The target was a TDP-4-oxo-6-deoxy-alpha-D-glucose-3,4-oxoisomerase from an unclassified Shimia, possibly a single domain of it: MHIFQGAVADLPEGVRFLEYDKIADARGSLIPFDMDKLPFLPQRLFLVEGAQGGSRRGQHAHRTAQQLFCCVSGRVGIQVRNGAQSTRFDLVPDGVVALIEAGTWSAQTYRSKKDRLLVLSSERYSKDSYLD

The starting binder was a 122-residue nanobody: QVQLVESGGGSVQAGGSLRLSCAASGSTGPIFLMGWYRQAPGKQRELVAAIIGEDVELYADFVKGRFTISRDNAKNTVYLQMNSLKPEDTAVYYCKAIVILSRDTGETQDYWGQGTQVTVSS

Here is the predicted structure of the unmutated complex.
């Protein structure tokens, strides 16, 4: 199994994309996230499920935490902003994931409860981790 | 060695349309990213749109639905359809490809096209 880690620096600034292999056969598919192939050692992970009729989450930056966004179901819209640059993209469960660097504002848009995002964070939860 | 050849630039009036194309030749490895950047005089080069992997389409917010990136997988060619062009879209547009050299190490190589001028007059 092979993992490509993001060489796409600054696309957009503060976001990097990584591609993990998707292995498919008659039983379905597998996307392995080996710990030594992650861009940081996760201290927290959580699964977000959208709401019927849509929902929007995030809308902040983290002071020091990095986050890895991995769509596990459906199609999750991501918007990122850093300085003058703002970019949007949709993640799908195809092995391409987004690394959101510390200080980068991001938001997630879910269109239904079928949309699910797995988030890996470099830090445990803290109420003081957010930037204004 | 990968070579990127852009075409489709030119001059148009505001509100007009252009379609850029970029063909990759000589590629022997998988392409991780193919897309478009632009650089206006005195400004830094900035992302416009890209396709990552097979299905992820990335757009800068200033595009606001006016541009559409697409790909012809059989020809290793990416297109940028630019509609509702504005004078501030005036720039040199560069094709970029990122080719995977080793999936084991994550080593890649960036390639750039020569650039194609887009000029939008008011």
């Amino acid at each position: 199994m092979h993992i490509f880690q993001g060489a796409v620096a600054d696309l957009p600034e503060g976001v990097r994309f990584l591609e993990y292999d998707k292995i498919a056969d008659a039983r379905g598919s597998l996307i392995p996230f080996d710990m030594d192939k992650l861009p940081f050692l996760p201290q927290r992970l959580f699964l977000v499920e959208g709401a019927q009729g849509g929902s929007r989450r995030g809308q902040h930056a983290h002071r020091t935490a990095q986050q890895l966004f991995c769509c596990v179901s459906g199609r999750v819209g991501i918007q990122v902003r850093n300085g003058a640059q703002s970019t949007r993209f949709d993640l799908v469960p195809d092995g391409v994931v987004a690394l959101i660097e510390a200080g980068t504002w991001s938001a997630q848009t879910y269109r239904s409860k079928k949309d699910r995002l797995l988030v890996l964070s470099s830090e445990r939860y803290s109420k003081d981790s957010y930037l204004d | 060695q990968v070579q990127l050849v852009e075409s489709g630039g030119g001059s148009v009036q505001a509100g007009g349309s252009l379609r850029l194309s970029c063909a990759a030749s000589g590629s022997t490895g998988p392409i991780f990213l193919m897309g478009w950047y632009r650089q206006a005089p005195g400004k830094q080069r900035e992302l416009v749109a890209a396709i990552i992997g097979e299905d992820v389409e990335l757009y800068a917010d200033f595009v606001k639905g006016r541009f559409t990136i697409s790909r012809d997988n059989a020809k290793n060619t990416v297109y940028l359809q630019m509609n509702s062009l504005k004078p501030e879209d005036t720039a040199v547009y560069y094709c970029k490809a990122i080719v995977i050299l080793s999936r084991d190490t994550g080593e890649t190589q960036d390639y750039w096209g020569q650039g194609t001028q887009v000029t939008v007059s008011s």

All structures and binding effects described here were computed, not measured. Numbering runs sequentially along each chain, without an antibody scheme.

The site combined the target's N-terminal loop, including Phe4, Val8 and Leu11, with strands carrying Phe17, Thr87, Phe89 and Val96. This largely nonpolar surface came with charged neighbors, among them Glu19, Arg88 and Asp94. The nanobody met it with all three of its binding loops, the CDRs, and part of its framework. Each step below made one or two swaps in the parent, meaning the best nanobody design up to that point.

## Step 1: Leu58Tyr

The binder's Leu58, in CDR2, rested against target Leu11, Phe17, Thr87 and Phe89. With Leu58Tyr, predicted binding came out weaker than for the parent. The complex could not be modeled reliably, so there were no new contacts to inspect. A rigid ring with a polar hydroxyl may have been hard to fit among those mostly nonpolar side chains. Leucine stayed.

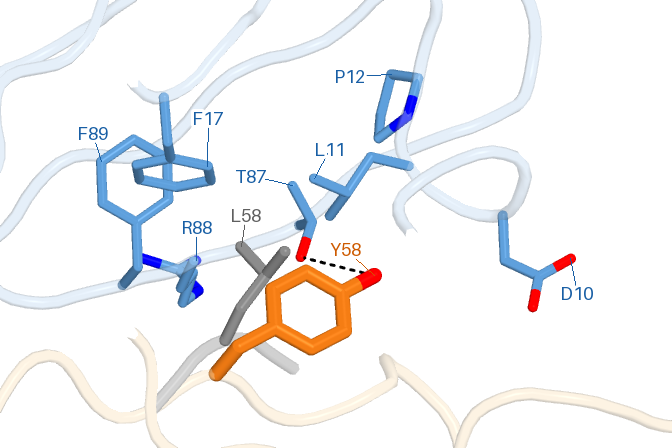
Leu58Tyr near target Leu11, Phe17, Thr87 and Phe89, with the old side chain in gray, the new one in orange and target residues in blue. These views use one predicted model apiece and draw its polar contacts as dashes; the text counts only contacts that most of the models share.

## Step 2: Glu57Thr and Ile100Val

Glu57 in CDR2 only grazed target Arg88, Phe89 and Asp90, while Ile100 in CDR3 lay against target Phe4. What was modeled here was Glu57Thr with Ile100Val, and the pair appeared to enhance binding.

Thr57 remained just as peripheral, Val100 still met target Phe4, and the binder's Ile98 lost its contact with target Val8. These contacts did not explain the gain. Removing a negative charge near target Asp90 was one possibility, but neither swap was tested alone. Both were carried forward.

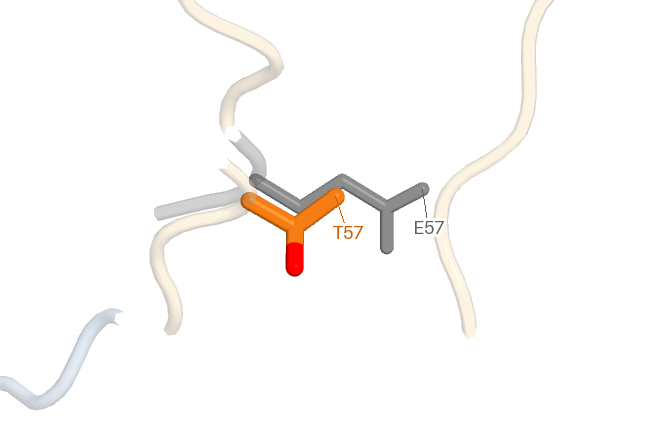
Glu57Thr, with no target residue near enough to be drawn.

## Step 3: Val56His and Leu58Tyr

In CDR2, Val56 sat against target Val96, and Leu58 against the target patch around Phe17 and Phe89. Introducing Val56His and Leu58Tyr gave a steep decline in predicted binding, and no trustworthy binding arrangement emerged. Tyrosine had already been unfavorable alone, and replacing a valine-to-valine contact with a larger, polar histidine may have added to the cost. Neither swap was kept.

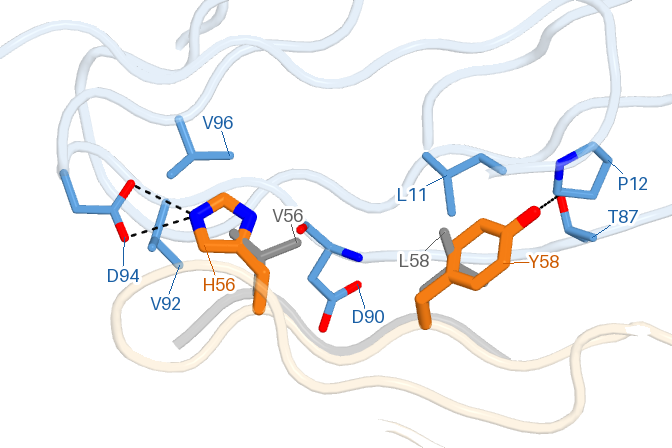
Val56His and Leu58Tyr with target residues including Leu11, Thr87, Asp94 and Val96.

## Step 4: Thr57Gly

The binder's Thr57 made only glancing contact with target Arg88, Phe89 and Asp90. With Thr57Gly, computed binding came out weaker than for the parent.

Glycine skimmed the same residues, and the binder's Asp55 was no longer close to the like charge of target Asp94, so the contacts offered no reason for the loss. A residue can matter without touching much: glycine frees the backbone, and it may have loosened this stretch of CDR2. Threonine was retained.

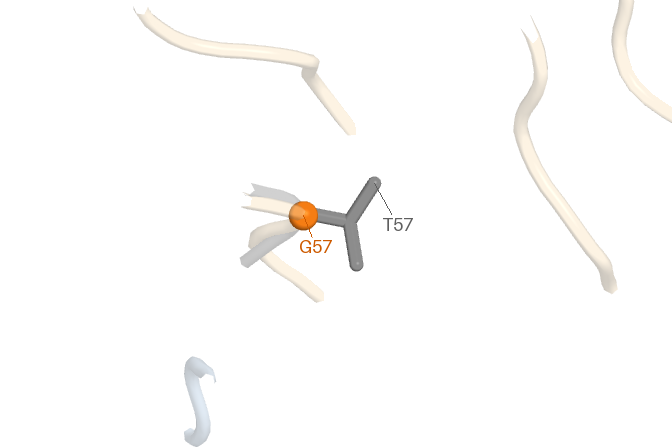
Thr57Gly, with no target residue within drawing distance.

## Step 5: Phe32Leu and Thr108Phe

Phe32 in CDR1 leaned on target Phe4, Phe17 and Glu19, while Thr108 in CDR3 just brushed target Phe4. Phe32Leu and Thr108Phe were modeled together and appeared to impair binding severely.

The nanobody could not be placed with confidence. Leucine may have been a poor substitute for a flat ring among aromatic neighbors, or the new phenylalanine may have crowded target Phe4. The parent stood.

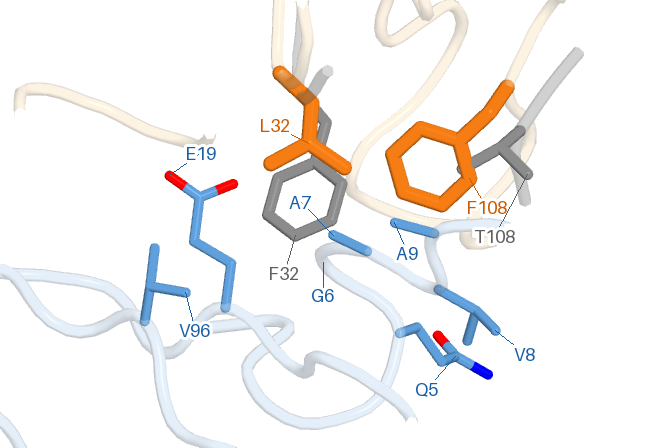
Phe32Leu and Thr108Phe with target residues including Gln5, Val8, Glu19 and Val96.

## Step 6: Pro30Arg and Asp55Arg

Pro30 in CDR1 had no consistent contact with the target, and Asp55 in CDR2 held its negative charge close to that of target Asp94. Introducing Pro30Arg and Asp55Arg brought an improvement in predicted binding.

Arg30 formed a salt bridge with target Glu19. Arg55 lay against target Val92, although it also came near the positive charge of target Arg75. The gain plausibly came from adding an attraction, removing the repulsion between aspartates, or both. The two arginines passed into the new parent.

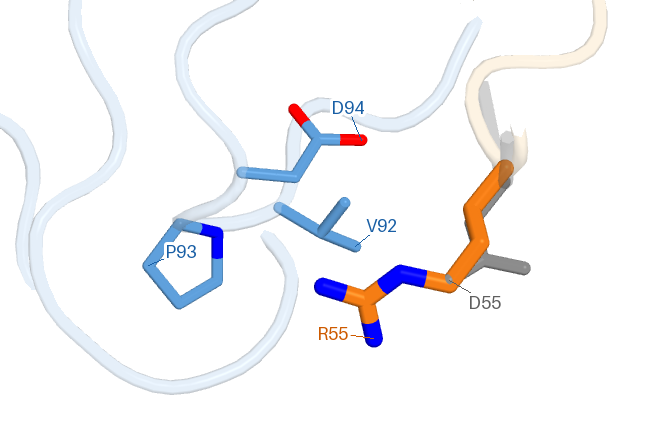
Asp55Arg beside target Val92, Pro93 and Asp94.

## Step 7: Leu58Phe and Gly106Met

The binder's Leu58 still touched target Leu11, Phe17, Thr87 and Phe89, and Gly106 in CDR3 skirted the target's loop from Ile3 to Gly6. With Leu58Phe and Gly106Met, predicted binding came out far weaker than for the parent.

No dependable complex resulted. Phenylalanine lacks tyrosine's hydroxyl, which hinted that ring bulk was the difficulty at position 58, though the methionine could also have been responsible. Both swaps were dropped.

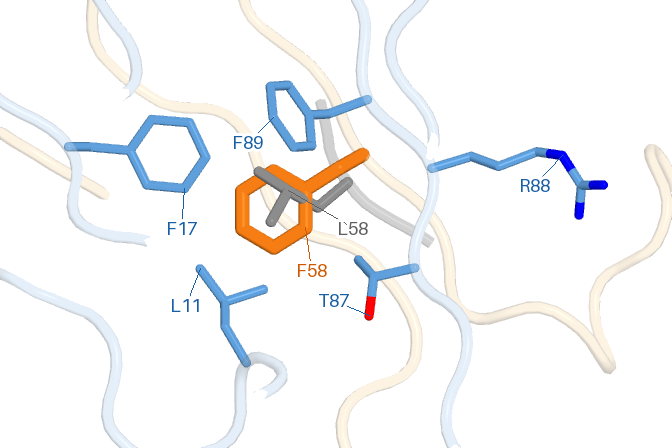
Leu58Phe among target Leu11, Phe17, Thr87, Arg88 and Phe89.

## Step 8: Thr57Ile and Gly106Leu

The binder's Thr57 lightly touched target Arg88 to Asp90, as its Gly106 did target Ile3 to Gly6. What was modeled in this case was Thr57Ile with Gly106Leu, and it appeared to impair binding greatly.

Ile57 stayed at the margin, while Leu106 settled against target Ile3, Phe4 and Gln5. Added contact was thus no guarantee of a better design. Perhaps CDR3 needed a backbone shape that glycine adopts easily, but a cost from the isoleucine could not be excluded. The parent was unchanged.

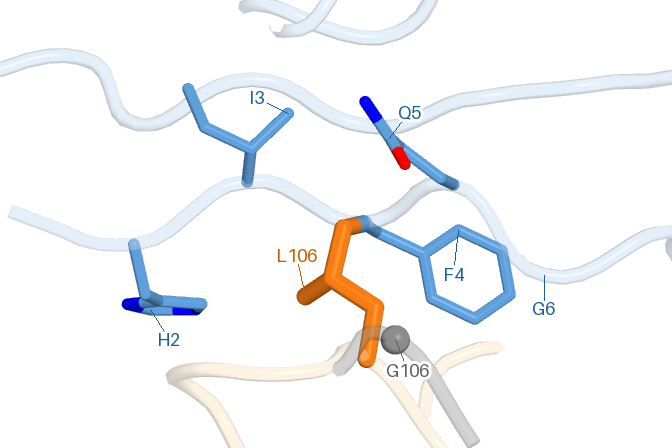
Gly106Leu alongside the target segment from His2 to Gly6.

## Step 9: Leu58Ala

The side chain of the binder's Leu58 spanned target Leu11, Phe17, Thr87 and Phe89. Introducing Leu58Ala produced a large improvement in predicted binding.

Of those partners, alanine kept only Phe89. Elsewhere, the binder's Leu47 gained contact with target Thr87 and its Val56 with target Phe89, while its Arg103 lost a salt bridge to target Asp21. Leucine had probably acted as a wedge, and trimming it to a methyl group let the neighboring surfaces settle together. That reading also fitted the poor showing of the aromatic rings here. Ala58 was carried forward.

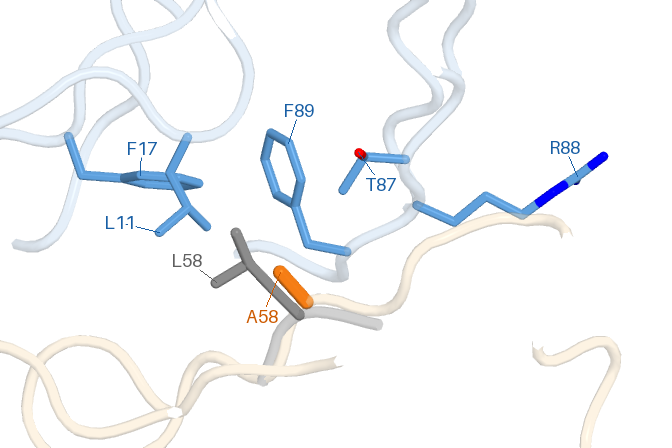
Leu58Ala facing target Leu11, Phe17, Thr87, Arg88 and Phe89.

## Step 10: Phe32Val and Ile52Trp

The binder's Phe32 now lay against target Val8, Phe17 and Glu19, and Ile52 in CDR2 against target Leu11 and Phe17. With Phe32Val and Ile52Trp, computed binding came out much weaker than for the parent.

Val32 made no lasting contact, while Trp52 reached target Val8, Phe17 and Val96. The binder gained contacts from Val56 to target Phe17 and from Asp104 to target His2. However, it lost Arg30's salt bridge, Leu47's contact with target Thr87 and Asp61's hydrogen bond to target Gln79. Removing bulk in one place and adding it in another seemed to have shifted the wider interface. Neither swap survived.

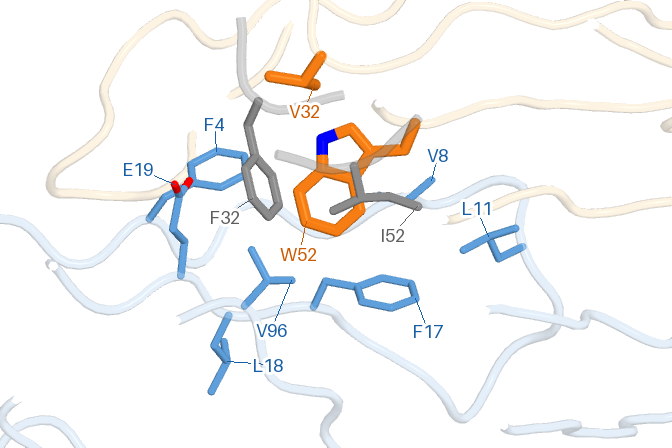
Phe32Val and Ile52Trp with target residues including Val8, Leu11, Phe17 and Glu19.

## Step 11: Ile52Tyr and Arg103Leu

The binder's Ile52 rested on target Leu11 and Phe17, while Arg103 in CDR3 only grazed target Met1 to Gln5. When Ile52Tyr and Arg103Leu were modeled, they appeared to impair binding sharply.

The placement was too uncertain to yield contacts. Both aromatic replacements for Ile52 had now accompanied large losses, suggesting limited room, although each came with a second swap. The parent was kept.

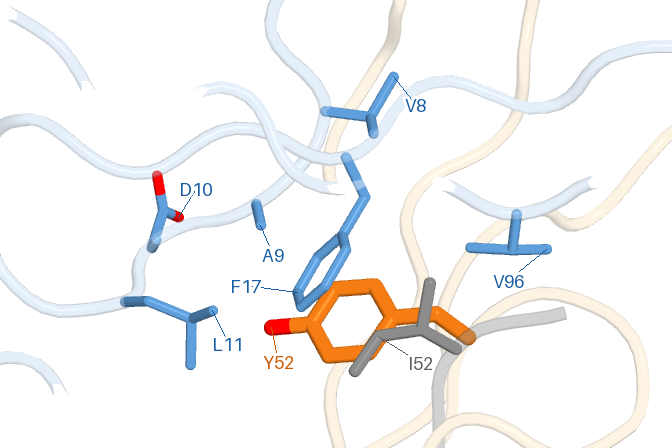
Ile52Tyr near target Val8, Leu11, Phe17 and Val96.

## Step 12: Phe32Tyr and Gly53Leu

The binder's Phe32 contacted target Val8, Phe17 and Glu19, and Gly53 in CDR2 scarcely reached target Glu19 and Val96. Introducing Phe32Tyr and Gly53Leu gave no real shift in predicted binding.

Tyr32 met target Ala7 and Phe17 and hydrogen-bonded to the latter's backbone, while Leu53 covered target Phe17, Glu19 and Val96. The binder's Arg55 left target Val92 and Arg75 for salt bridges with target Glu19 and Asp94. Its Leu47 gained a backbone hydrogen bond to target Gln85, and its Ala58 lost contact with target Phe89. Gains and losses apparently balanced, and the swaps were not adopted.

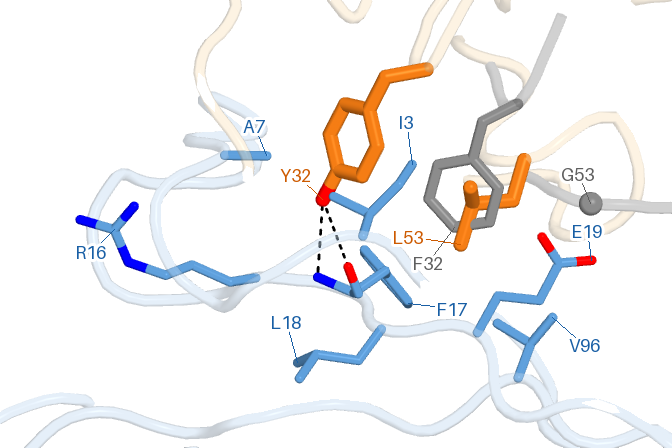
Phe32Tyr and Gly53Leu with target residues including Ala7, Phe17, Glu19 and Val96.

## Step 13: Ala58Gly

The methyl group of the binder's Ala58 sat against target Phe89. With Ala58Gly, predicted binding came out weaker than for the parent.

Gly58 hardly touched target Arg88 and Phe89, and the contacts that the binder's Leu47 and Val56 had gained in step 9 disappeared. Its Ile52 reached target Phe89 and its Thr57 formed a backbone hydrogen bond with target Asp90, evidently without compensating. Alanine likely supplied both a useful nonpolar contact and a steadier backbone, and it stayed.

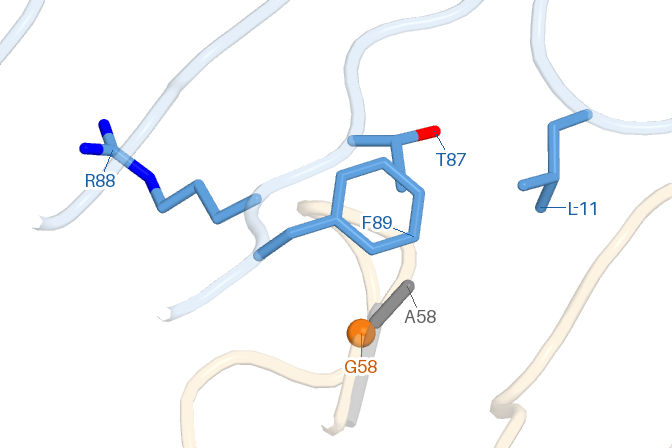
Ala58Gly beside target Leu11, Thr87, Arg88 and Phe89.

## Step 14: Arg55Ile and Thr57Glu

The binder's Arg55 lay on target Val92 near target Arg75, and its Thr57 brushed target Arg88 to Asp90. What was modeled here was Arg55Ile with Thr57Glu, and it appeared to leave binding essentially unaffected.

Ile55 kept the Val92 contact without the charge repulsion, Glu57 remained peripheral, and the binder's Arg103 regained its salt bridge with target Asp21. Unless opposing effects canceled, neither the positive charge at 55 nor the threonine at 57 was essential. The parent remained as it was.

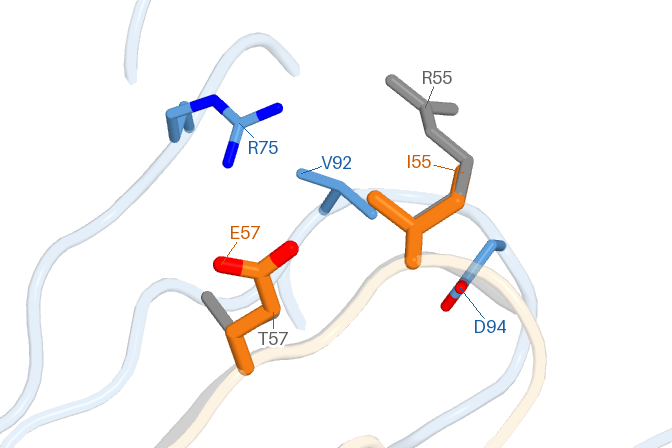
Arg55Ile and Thr57Glu with target Arg75, Val92 and Asp94.

## Step 15: Arg55Lys

The binder's Arg55 again started against target Val92 and close to target Arg75. Introducing Arg55Lys brought no appreciable shift in computed binding. Lysine preserved the Val92 contact and no longer sat close to Arg75. Arginine, lysine and isoleucine all offer a nonpolar stretch of side chain, which may have been what counted here. Arginine was retained.

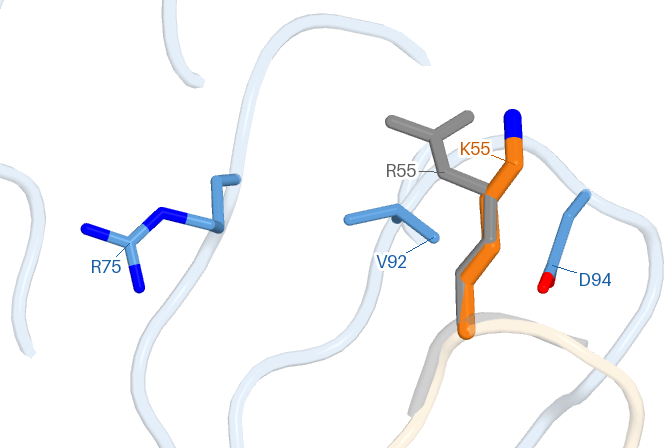
Arg55Lys near target Arg75, Val92 and Asp94.

## Step 16: Ala58Met and Gln109Tyr

The binder's Ala58 touched target Phe89, while Gln109 in CDR3 had no regular partner on the target. With Ala58Met and Gln109Tyr, predicted binding came out weaker than for the parent.

Met58 reached target Leu11, Phe17, Thr87 and Phe89, just as leucine had, and the binder's Leu47 lost target Thr87. Tyr109 made no stable contact. A restored wedge at position 58 was the likelier cause, though it was not isolated. Both swaps were discarded.

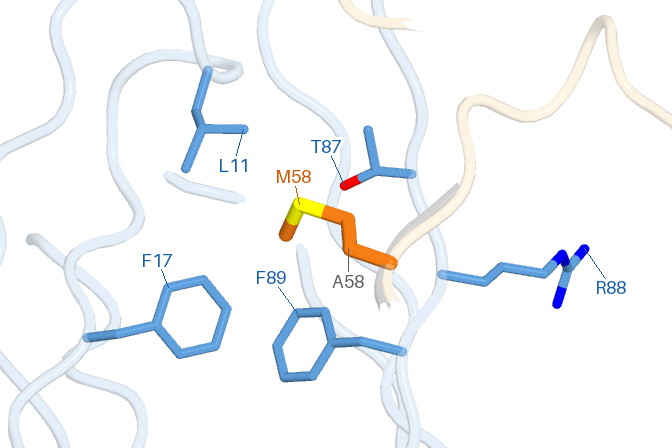
Ala58Met among target Leu11, Phe17, Thr87, Arg88 and Phe89.

## The resulting design and what the predictions favored

The best design was the one from step 9, which carried Pro30Arg, Asp55Arg, Glu57Thr, Leu58Ala and Ile100Val. It had a confidently modeled interface and was predicted to bind far better than the starting nanobody.

Its sequence was: QVQLVESGGGSVQAGGSLRLSCAASGSTGRIFLMGWYRQAPGKQRELVAAIIGERVTAYADFVKGRFTISRDNAKNTVYLQMNSLKPEDTAVYYCKAIVVLSRDTGETQDYWGQGTQVTVSS

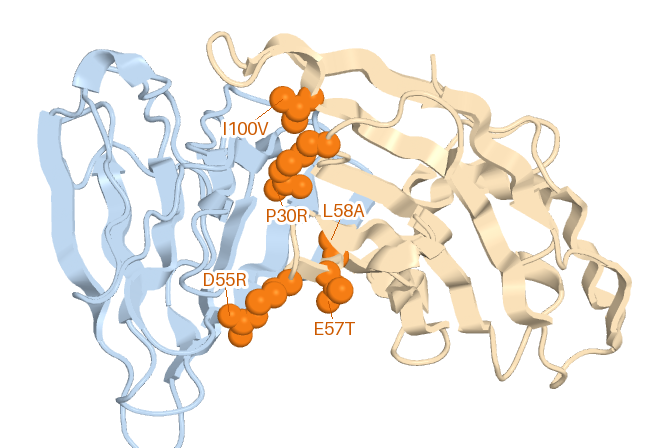
The whole final complex, with the target in pale blue, the binder in pale orange and the side chains that differ from the start as orange spheres.

The predictions favored a closely fitting nonpolar center. The binder's Leu33, Tyr37, Leu47, Ala50 and Ile52 gathered around target Leu11, its Phe32 and Ile52 met target Phe17, and its Val56 and Ala58 met target Phe89. Alongside, the binder's Tyr59 and Asp61 made backbone hydrogen bonds to target Arg88 and Ser86, respectively, and Asp61 added a salt bridge to that arginine. Neither of these two positions was varied.

The clearest preference was for alanine at binder position 58, where glycine seemed too small and leucine, methionine and aromatic rings too large. Paired swaps pointed more tentatively to an aromatic ring at 32, isoleucine at 52, valine at 56, glycine at 106 and an arginine at 30 facing target Glu19. Position 55 accepted arginine, lysine or isoleucine against target Val92.

The predictions argued against bulk at 58 and glycine at 57 or 58. Less certainly, they also disfavored large rings at 52, aliphatic replacements at 32 and an acidic side chain beside target Asp94.